The target is a bacterial DUF503 domain-containing protein.

Target sequence: MVVGIARLTFFVPHSHSLKEKRMVVRRLKDKVRARFNVSIAEVSDQDVWQKGVIGVSLVGNESRFVGQCLDEVIRLVRAEAEVTSVERELQVRHQPLAENDLGFRYE

Starting binder: SDEELVEMFNAVKALHKAQESYQKITASFKQEFEEKLKEFEELAAKGEFTESTLVDFFKFLKKFTIEADEVQDEIFEAEEAEAKAQ

Here is the predicted structure of the unmutated complex.
């Protein structure tokens, strides 16, 4: 079992109101939800006109699939907004005495 | 049932500890979210947190975040219509 987490900080430089930023963010969330089985929400800066933070999470069976899904979501967000920070993490359930850090965190 | 599953739950929980940007939904859905979250936390404390429990948590989060967005859009649409009527 694998859990994927991403936190993306982004700019919407052409937004001139909170309404315009929120429309862009909502369109983005709808596009992601239409293509991926993930949980997505704006997790910070909801009242900021040109900046936002979205959180994305999913669960799956394989770290390659989960990681590729997160990377596709990040790519979709980059197509709609200027992403300035990505915090990406995979957590993998291990057998006892088997594994430690195999690239489970990205900061 | 093990510490790794609880770690996964806590990491996702920390991500979705959203700021309270949702007005009326945070009044109603915040209470619903917190009550449901407490159910998952109680399972973790009892050592009864399984893979099925974690999957159920992800299903809840997906549904909750979609519904929260829908209600928030309704609130903002109503506020904008009121402003235009002036």
């Amino acid at each position: 079992m694998v859990v994927g987490i991403a936190r993306l900080t982004f700019f919407v430089p052409h937004s001139h109101s909170l309404k315009e930023k929120r429309m862009v963010v909502r369109r983005l969330k709808d596009k992601v939800r239409a293509r991926f089985n993930v949980s997505i929400a704006e997790v910070s800066d909801q009242d900021v006109w040109q900046k936002g933070v979205i959180g994305v999470s999913l669960v799956g069976n394989e770290s390659r699939f989960v990681g590729q899904c997160l990377d596709e979501v990040i790519r979709l967000v980059r197509a709609e907004a200027e992403v300035t920070s990505v915090e990406r993490e995979l957590q993998v359930r291990h057998q006892p005495l088997a594994e430690n850090d195999l690239g489970f965190r990205y900061e | 049932s093990d510490e790794e599953l609880v770690e996964m739950f806590n990491a996702v929980k920390a991500l979705h500890k959203a700021q309270e940007s949702y007005q009326k939904i945070t009044a109603s859905f915040k209470q619903e979210f917190e009550e449901k979250l407490k159910e998952f936390e109680e399972l973790a404390a009892k050592g009864e947190f399984t893979e099925s429990t974690l999957v159920d948590f992800f299903k809840f989060l997906k549904k909750f975040t979609i519904e929260a967005d829908e209600v928030q859009d309704e609130i903002f649409e109503a506020e904008e219509a009121e402003a235009k009527a002036q």

All structures and effects on binding described here come from computer prediction, and none from measurement in a laboratory.

What happens when the starting binder takes L to I at position 15 and L to V at position 61?

Prediction: The pair brings a predicted gain and becomes the running best. On the binder's first helix, I15 keeps the old leucine's contacts with target I5 and G55 but leaves R7 and V56, while binder A11 now reaches target I5. Position 61, on the third helix, only grazes target S39 with either side chain. A better fit of the branched isoleucine against the target's strands is plausible, though neither edit is tested alone.

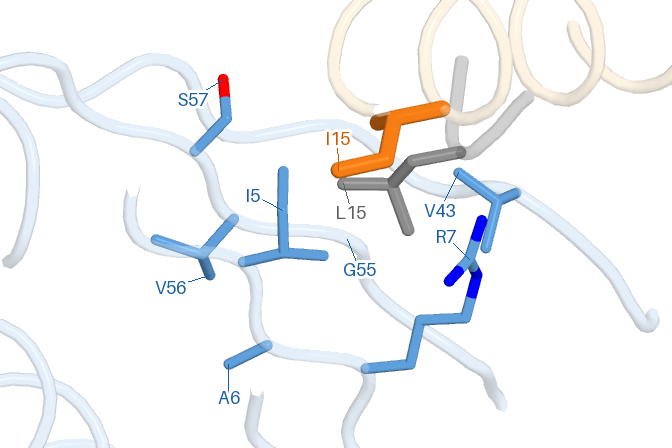
L to I at binder position 15, with the old side chain gray, the new one orange, and target residues including I5, R7 and G55 blue. Dashes in these pictures mark polar contacts in a single prediction; only those that persist from model to model count as bonds in the text.

How does the binder respond to V to I at position 12 and Y to V at position 22?

Prediction: This variant is predicted to be advantageous, and both edits join the running best. Binder position 12 moves from the target's polar S57 to its nonpolar V3, a natural partner for isoleucine. Binder V22 keeps target V43 and gives up the tyrosine's contacts with S44 and D45. Matching hydrocarbon to hydrocarbon may help at either site.

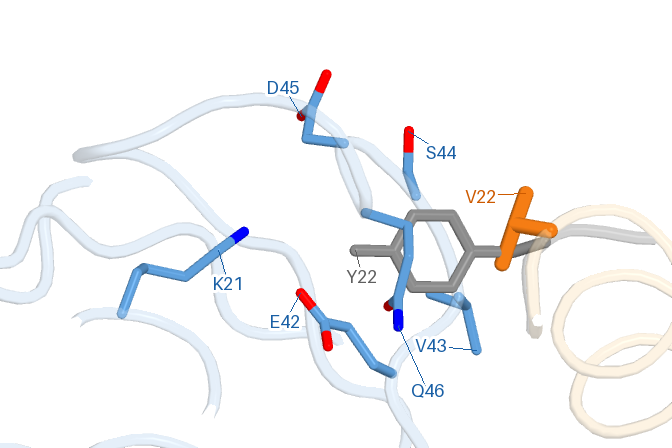
Y to V at binder position 22, beside target V43, S44 and D45.

What about A to T at position 11 with F to G at position 58?

Prediction: The edits are predicted to be tolerated, with no real change, so the running best stands. Binder F58 lies across target N37 to S39 and S57 to V59, and glycine gives up nearly all of that. Binder T11 keeps target I5 and adds a hydrogen bond to Q91. Either this compensates, or the ring matters less than its footprint suggests.

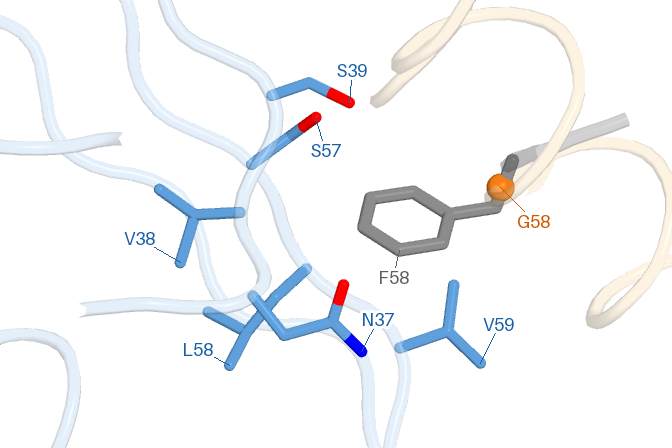
F to G at binder position 58, with target N37 to S39 and S57 to V59.

What follows from E to K at position 7 and F to H at position 58?

Prediction: Modelled binding stays level, and the edits are left behind. Binder H58 retains much of the phenylalanine's packing and hydrogen bonds to target S57, while binder K7 rests against target Q91, which the glutamate only brushed. This partly polar patch seems able to accommodate a polar ring.

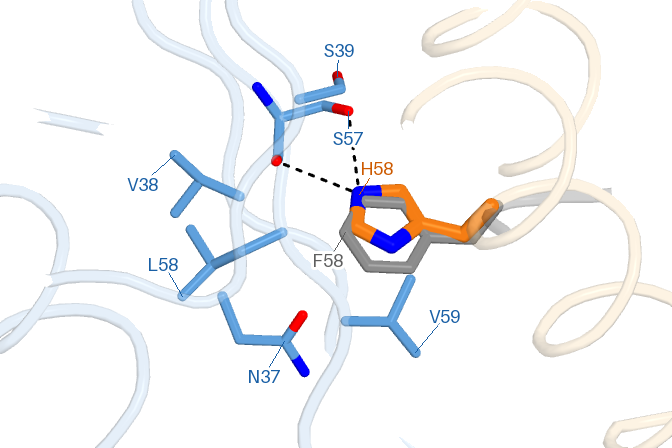
F to H at binder position 58, near target V38, S57 and V59.

Suppose the binder takes I to L at position 15 and V to L at position 61?

Prediction: Restoring the two leucines gives a predicted loss, so I15 and V61 stay. Binder L15 returns to target R7 and V56, and both it and binder A11 let go of target I5. Position 61 remains marginal. This mirrors the first variant and supports the idea that covering the target's hydrophobic I5 is useful.

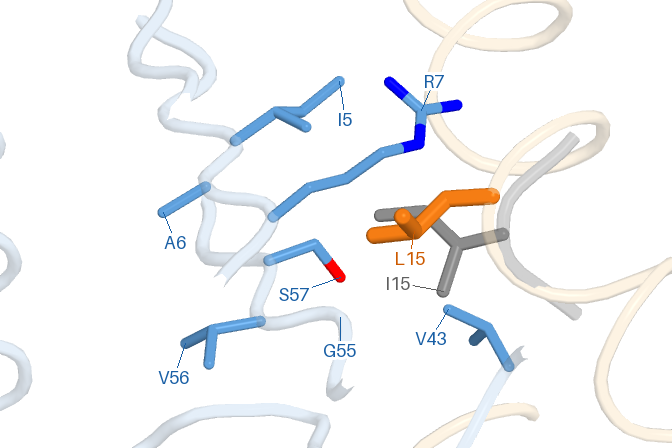
I to L at binder position 15, among target I5, R7, G55 and V56.

Where do E to L at position 51 and T to Y at position 65 lead?

Prediction: They lead to a large predicted loss against the running best. Binder E51 forms a salt bridge with target R93, which leucine cannot replace, although it keeps target M1 and reaches Q95 and L97. Binder Y65 retains the backbone hydrogen bond to target R33 and adds contact with A41. Binder E4 gains a salt bridge to target R93 but loses its hydrogen bonds to H94. Disturbing this polar network may cost more than the new packing returns.

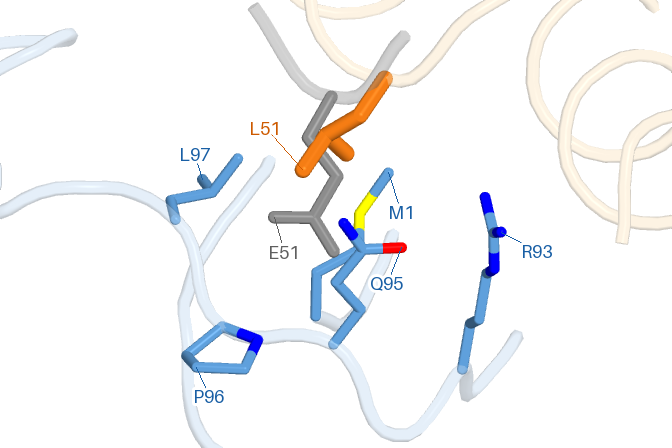
E to L at binder position 51, with target M1, R93, Q95 and L97.

How do D to W at position 69 and E to Q at position 80 fare?

Prediction: The combination is predicted to be severely damaging and is dropped. Binder D69 makes salt bridges to target K29 and R33, and binder E80 makes one to target K19. Tryptophan instead lies against target V25, K29, A41 and E42, while glutamine hardly reaches K19. The likely problem is the removal of negative charge opposite a positively charged helical face.

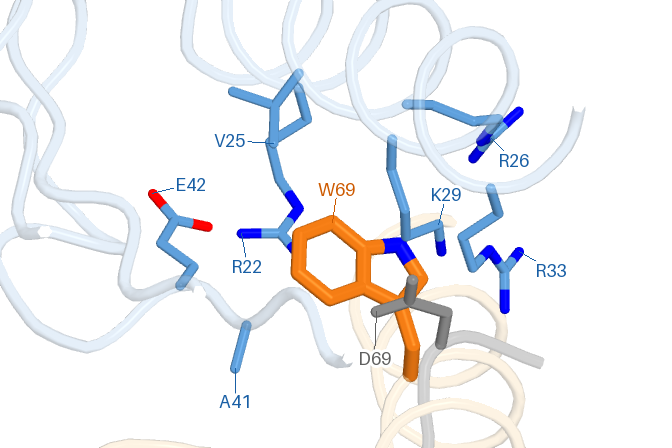
D to W at binder position 69, surrounded by target V25, K29, R33 and A41.

What is the effect of L to Y at position 5 and I to Y at position 12?

Prediction: A large predicted loss rules this variant out. Both tyrosines keep the old partners and add more: binder Y5 meets target M1 and hydrogen bonds to R93, and binder Y12 touches target S57 as well as V3. Yet binder E4 loses a hydrogen bond to target H94, and binder A11 and I15 leave target I5 and G55, respectively. The bulky rings may keep the first helix from seating properly.

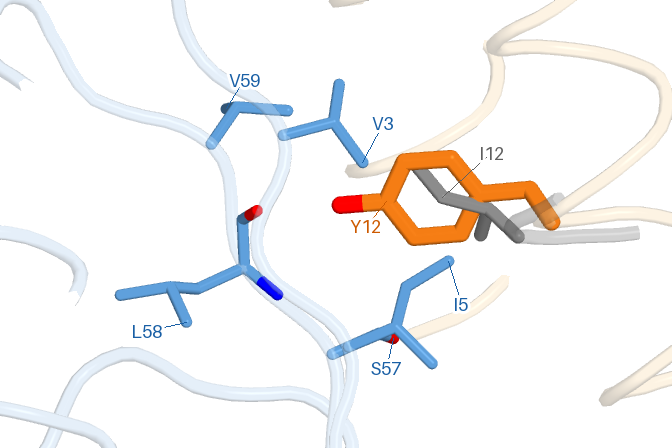
I to Y at binder position 12, near target V3, I5 and S57.

And D to S at position 69 together with E to G at position 70?

Prediction: These edits are predicted to be damaging and are not kept. Binder S69 offers a hydrogen bond to target K29 in place of salt bridges to K29 and R33. Binder E70 only skimmed target R26, and glycine has no lasting contact, though it could loosen the helix. As with tryptophan, losing the charge at position 69 is a reasonable suspect.

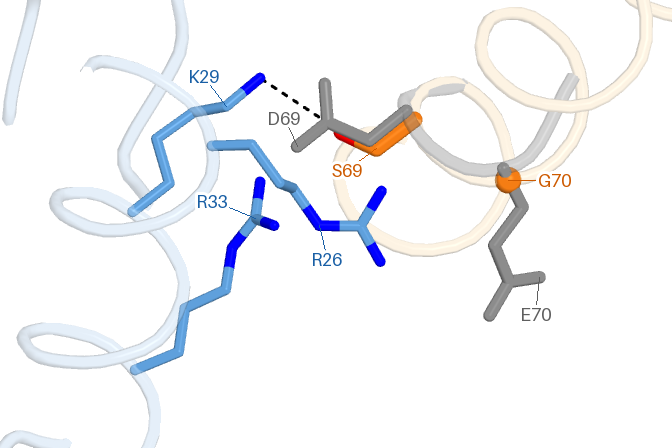
D to S at binder position 69 and E to G at position 70, opposite target R26, K29 and R33.

What comes of M to Y at position 8 and K to R at position 62?

Prediction: The result is a predicted loss, leaving the running best in place. Binder M8 nestles among target M1, V3 and Q91 to R93. Tyrosine adds hydrogen bonds to the target backbone but loses M1 and the bond to Q91. Binder R62 keeps the lysine's partners, target N37 to S39, and also adds backbone bonds. Meanwhile binder A11 and I15 both come off target I5, which may outweigh these additions.

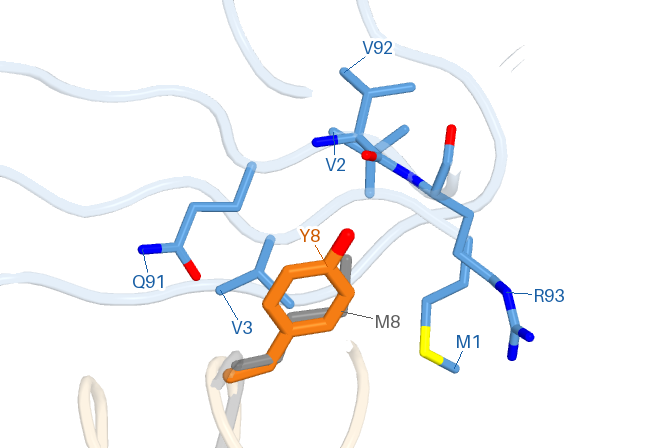
M to Y at binder position 8, with target M1, V3 and Q91 to R93.

What if the edits are T to Q at position 65 and Q to N at position 72?

Prediction: The predicted loss is large, and neither is retained. Binder Q65 trades a backbone hydrogen bond with target R33 for contacts along S39 to A41. The shorter N72 loses the hydrogen bond to target Q46, and binder H16 loses its bond to target S39. Hydrogen bonds depend on reach and angle, which may explain why such mild chemical changes cost so much.

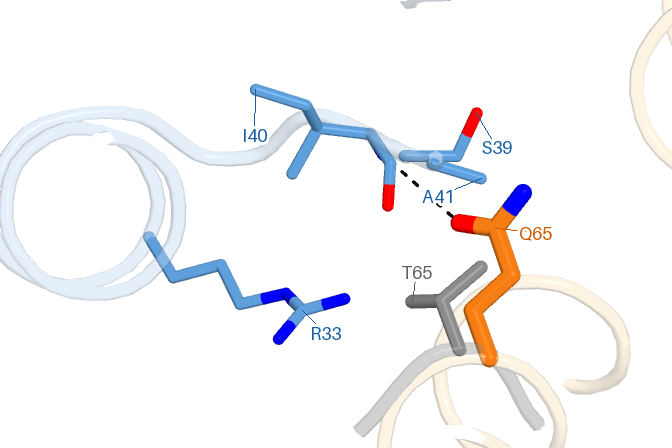
T to Q at binder position 65, beside target R33, S39, I40 and A41.

How does a variant with E to H at position 70 and F to Y at position 76 compare?

Prediction: It is predicted to be tolerated, roughly matching the running best without replacing it. Binder Y76 leans on target R22 as phenylalanine does, suggesting that either ring suits the arginine. Binder H70 gives up only a faint contact with target R26.

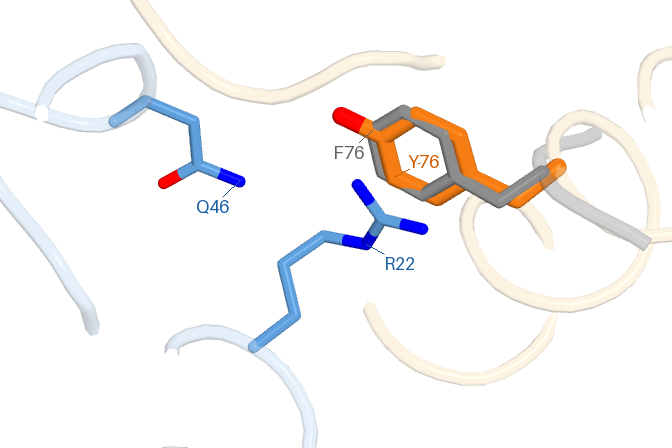
F to Y at binder position 76, with target R22 and Q46.

What do E to W at position 51 and V to Q at position 61 do?

Prediction: They produce a predicted loss and are set aside. Binder W51 touches target M1 and V59 but forfeits the salt bridge to R93, and binder M8 and L54 both lose target M1. Binder position 61 still only grazes target S39. Together with the leucine variant, this points toward a preference for an acid at position 51.

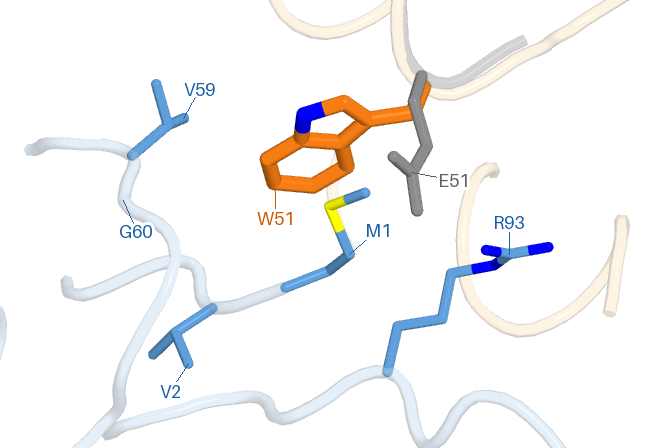
E to W at binder position 51, near target M1, V59 and R93.

How about F to V at position 58 and I to Q at position 66?

Prediction: This pair is predicted to be damaging, so the running best holds. Of the ring's broad patch, binder V58 keeps only target V59, and binder Q66 largely loses the isoleucine's contact with target R33. Since a variant with glycine at 58 is tolerated, the missing ring is an incomplete explanation, and position 66 may contribute.

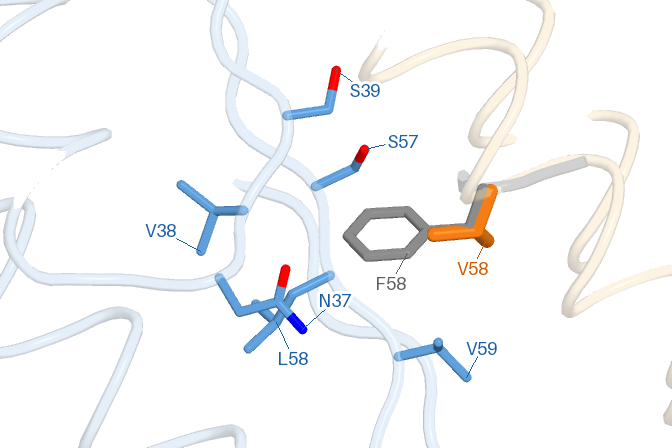
F to V at binder position 58, facing target N37 to S39 and S57 to V59.

What results from V to T at position 22 and A to K at position 83?

Prediction: There is a predicted loss, and the edits are discarded. Threonine is about the size of valine but polar, and binder T22 only skims target V43 where valine sat against it. Binder position 83 has no stable contact either way, but binder Q72 loses its hydrogen bond to target Q46. Weaker packing around target V43 may be responsible.

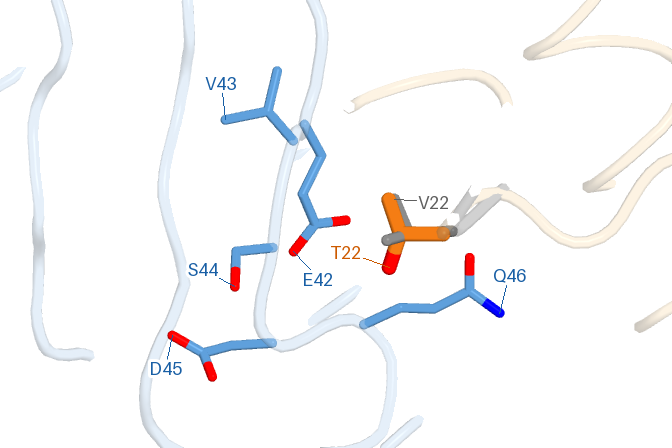
V to T at binder position 22, alongside target E42 to Q46.

How does the design take I to L at position 12 and I to F at position 15?

Prediction: The variant is predicted to be damaging and is not adopted. Binder L12 still meets target V3. Binder F15 spreads over target V43 and G55 to S57 but leaves I5, as does binder A11. Once again, wider contact seems a poor trade for covering target I5.

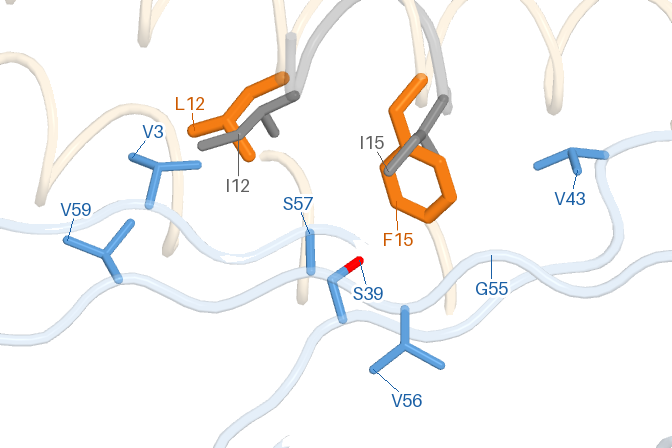
I to F at binder position 15 and I to L at position 12, with target V3, V43 and G55 to S57.

What happens with A to L at position 18 and V to I at position 22?

Prediction: A predicted loss leaves the running best unchanged. Binder A18 and V22 both sit against target V43, whereas neither larger replacement holds a consistent target contact. The space probably suits small side chains, so extra hydrophobic bulk may shift the helix.

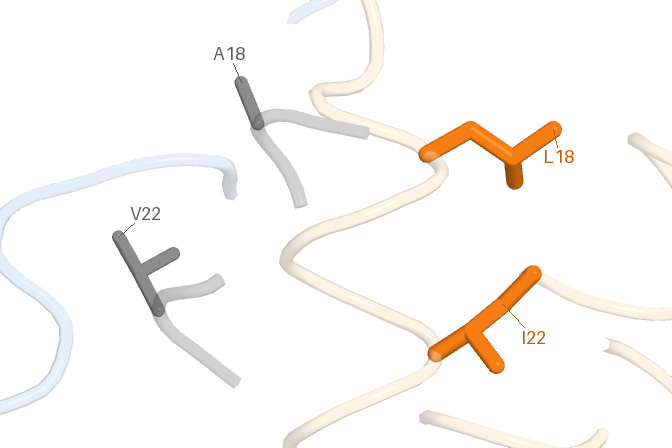
A to L at binder position 18 and V to I at position 22, with the old binder overlaid on the new pose.

The best design overall comes from the second variant and carries V to I at position 12, L to I at position 15, Y to V at position 22 and L to V at position 61. It shows a large predicted gain over the start, and its interface is modelled with confidence.

Final binder: SDEELVEMFNAIKAIHKAQESVQKITASFKQEFEEKLKEFEELAAKGEFTESTLVDFFKFVKKFTIEADEVQDEIFEAEEAEAKAQ

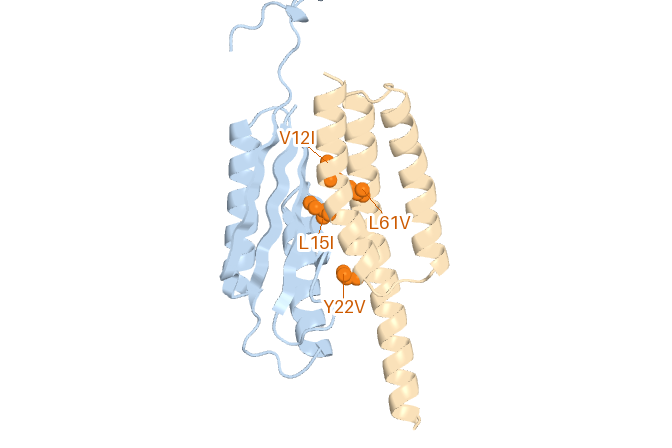
The final complex, with the target pale blue, the binder pale orange and the side chains that differ from the start as orange spheres.

The predictions favor a binder that lays modestly sized nonpolar side chains on the target's strands: M8 and I12 over target V3, A11 and I15 over target I5, and A18 and V22 over target V43. Around these they favor acids facing the target's positive charges, with E51 at target R93, D69 at target K29 and R33, and E80 at target K19. They also favor preserving the hydrogen bonds from binder E4, T65 and Q72 to target H94, R33 and Q46, respectively. Binder position 58 appears more forgiving, and position 76 accepts either phenylalanine or tyrosine.

Because the edits come in pairs, each single-position preference is an inference. Taken together, the predictions argue against aromatic bulk at binder positions 8, 12 and 15, against enlarging 18 and 22, and against trading salt bridges for extra packing.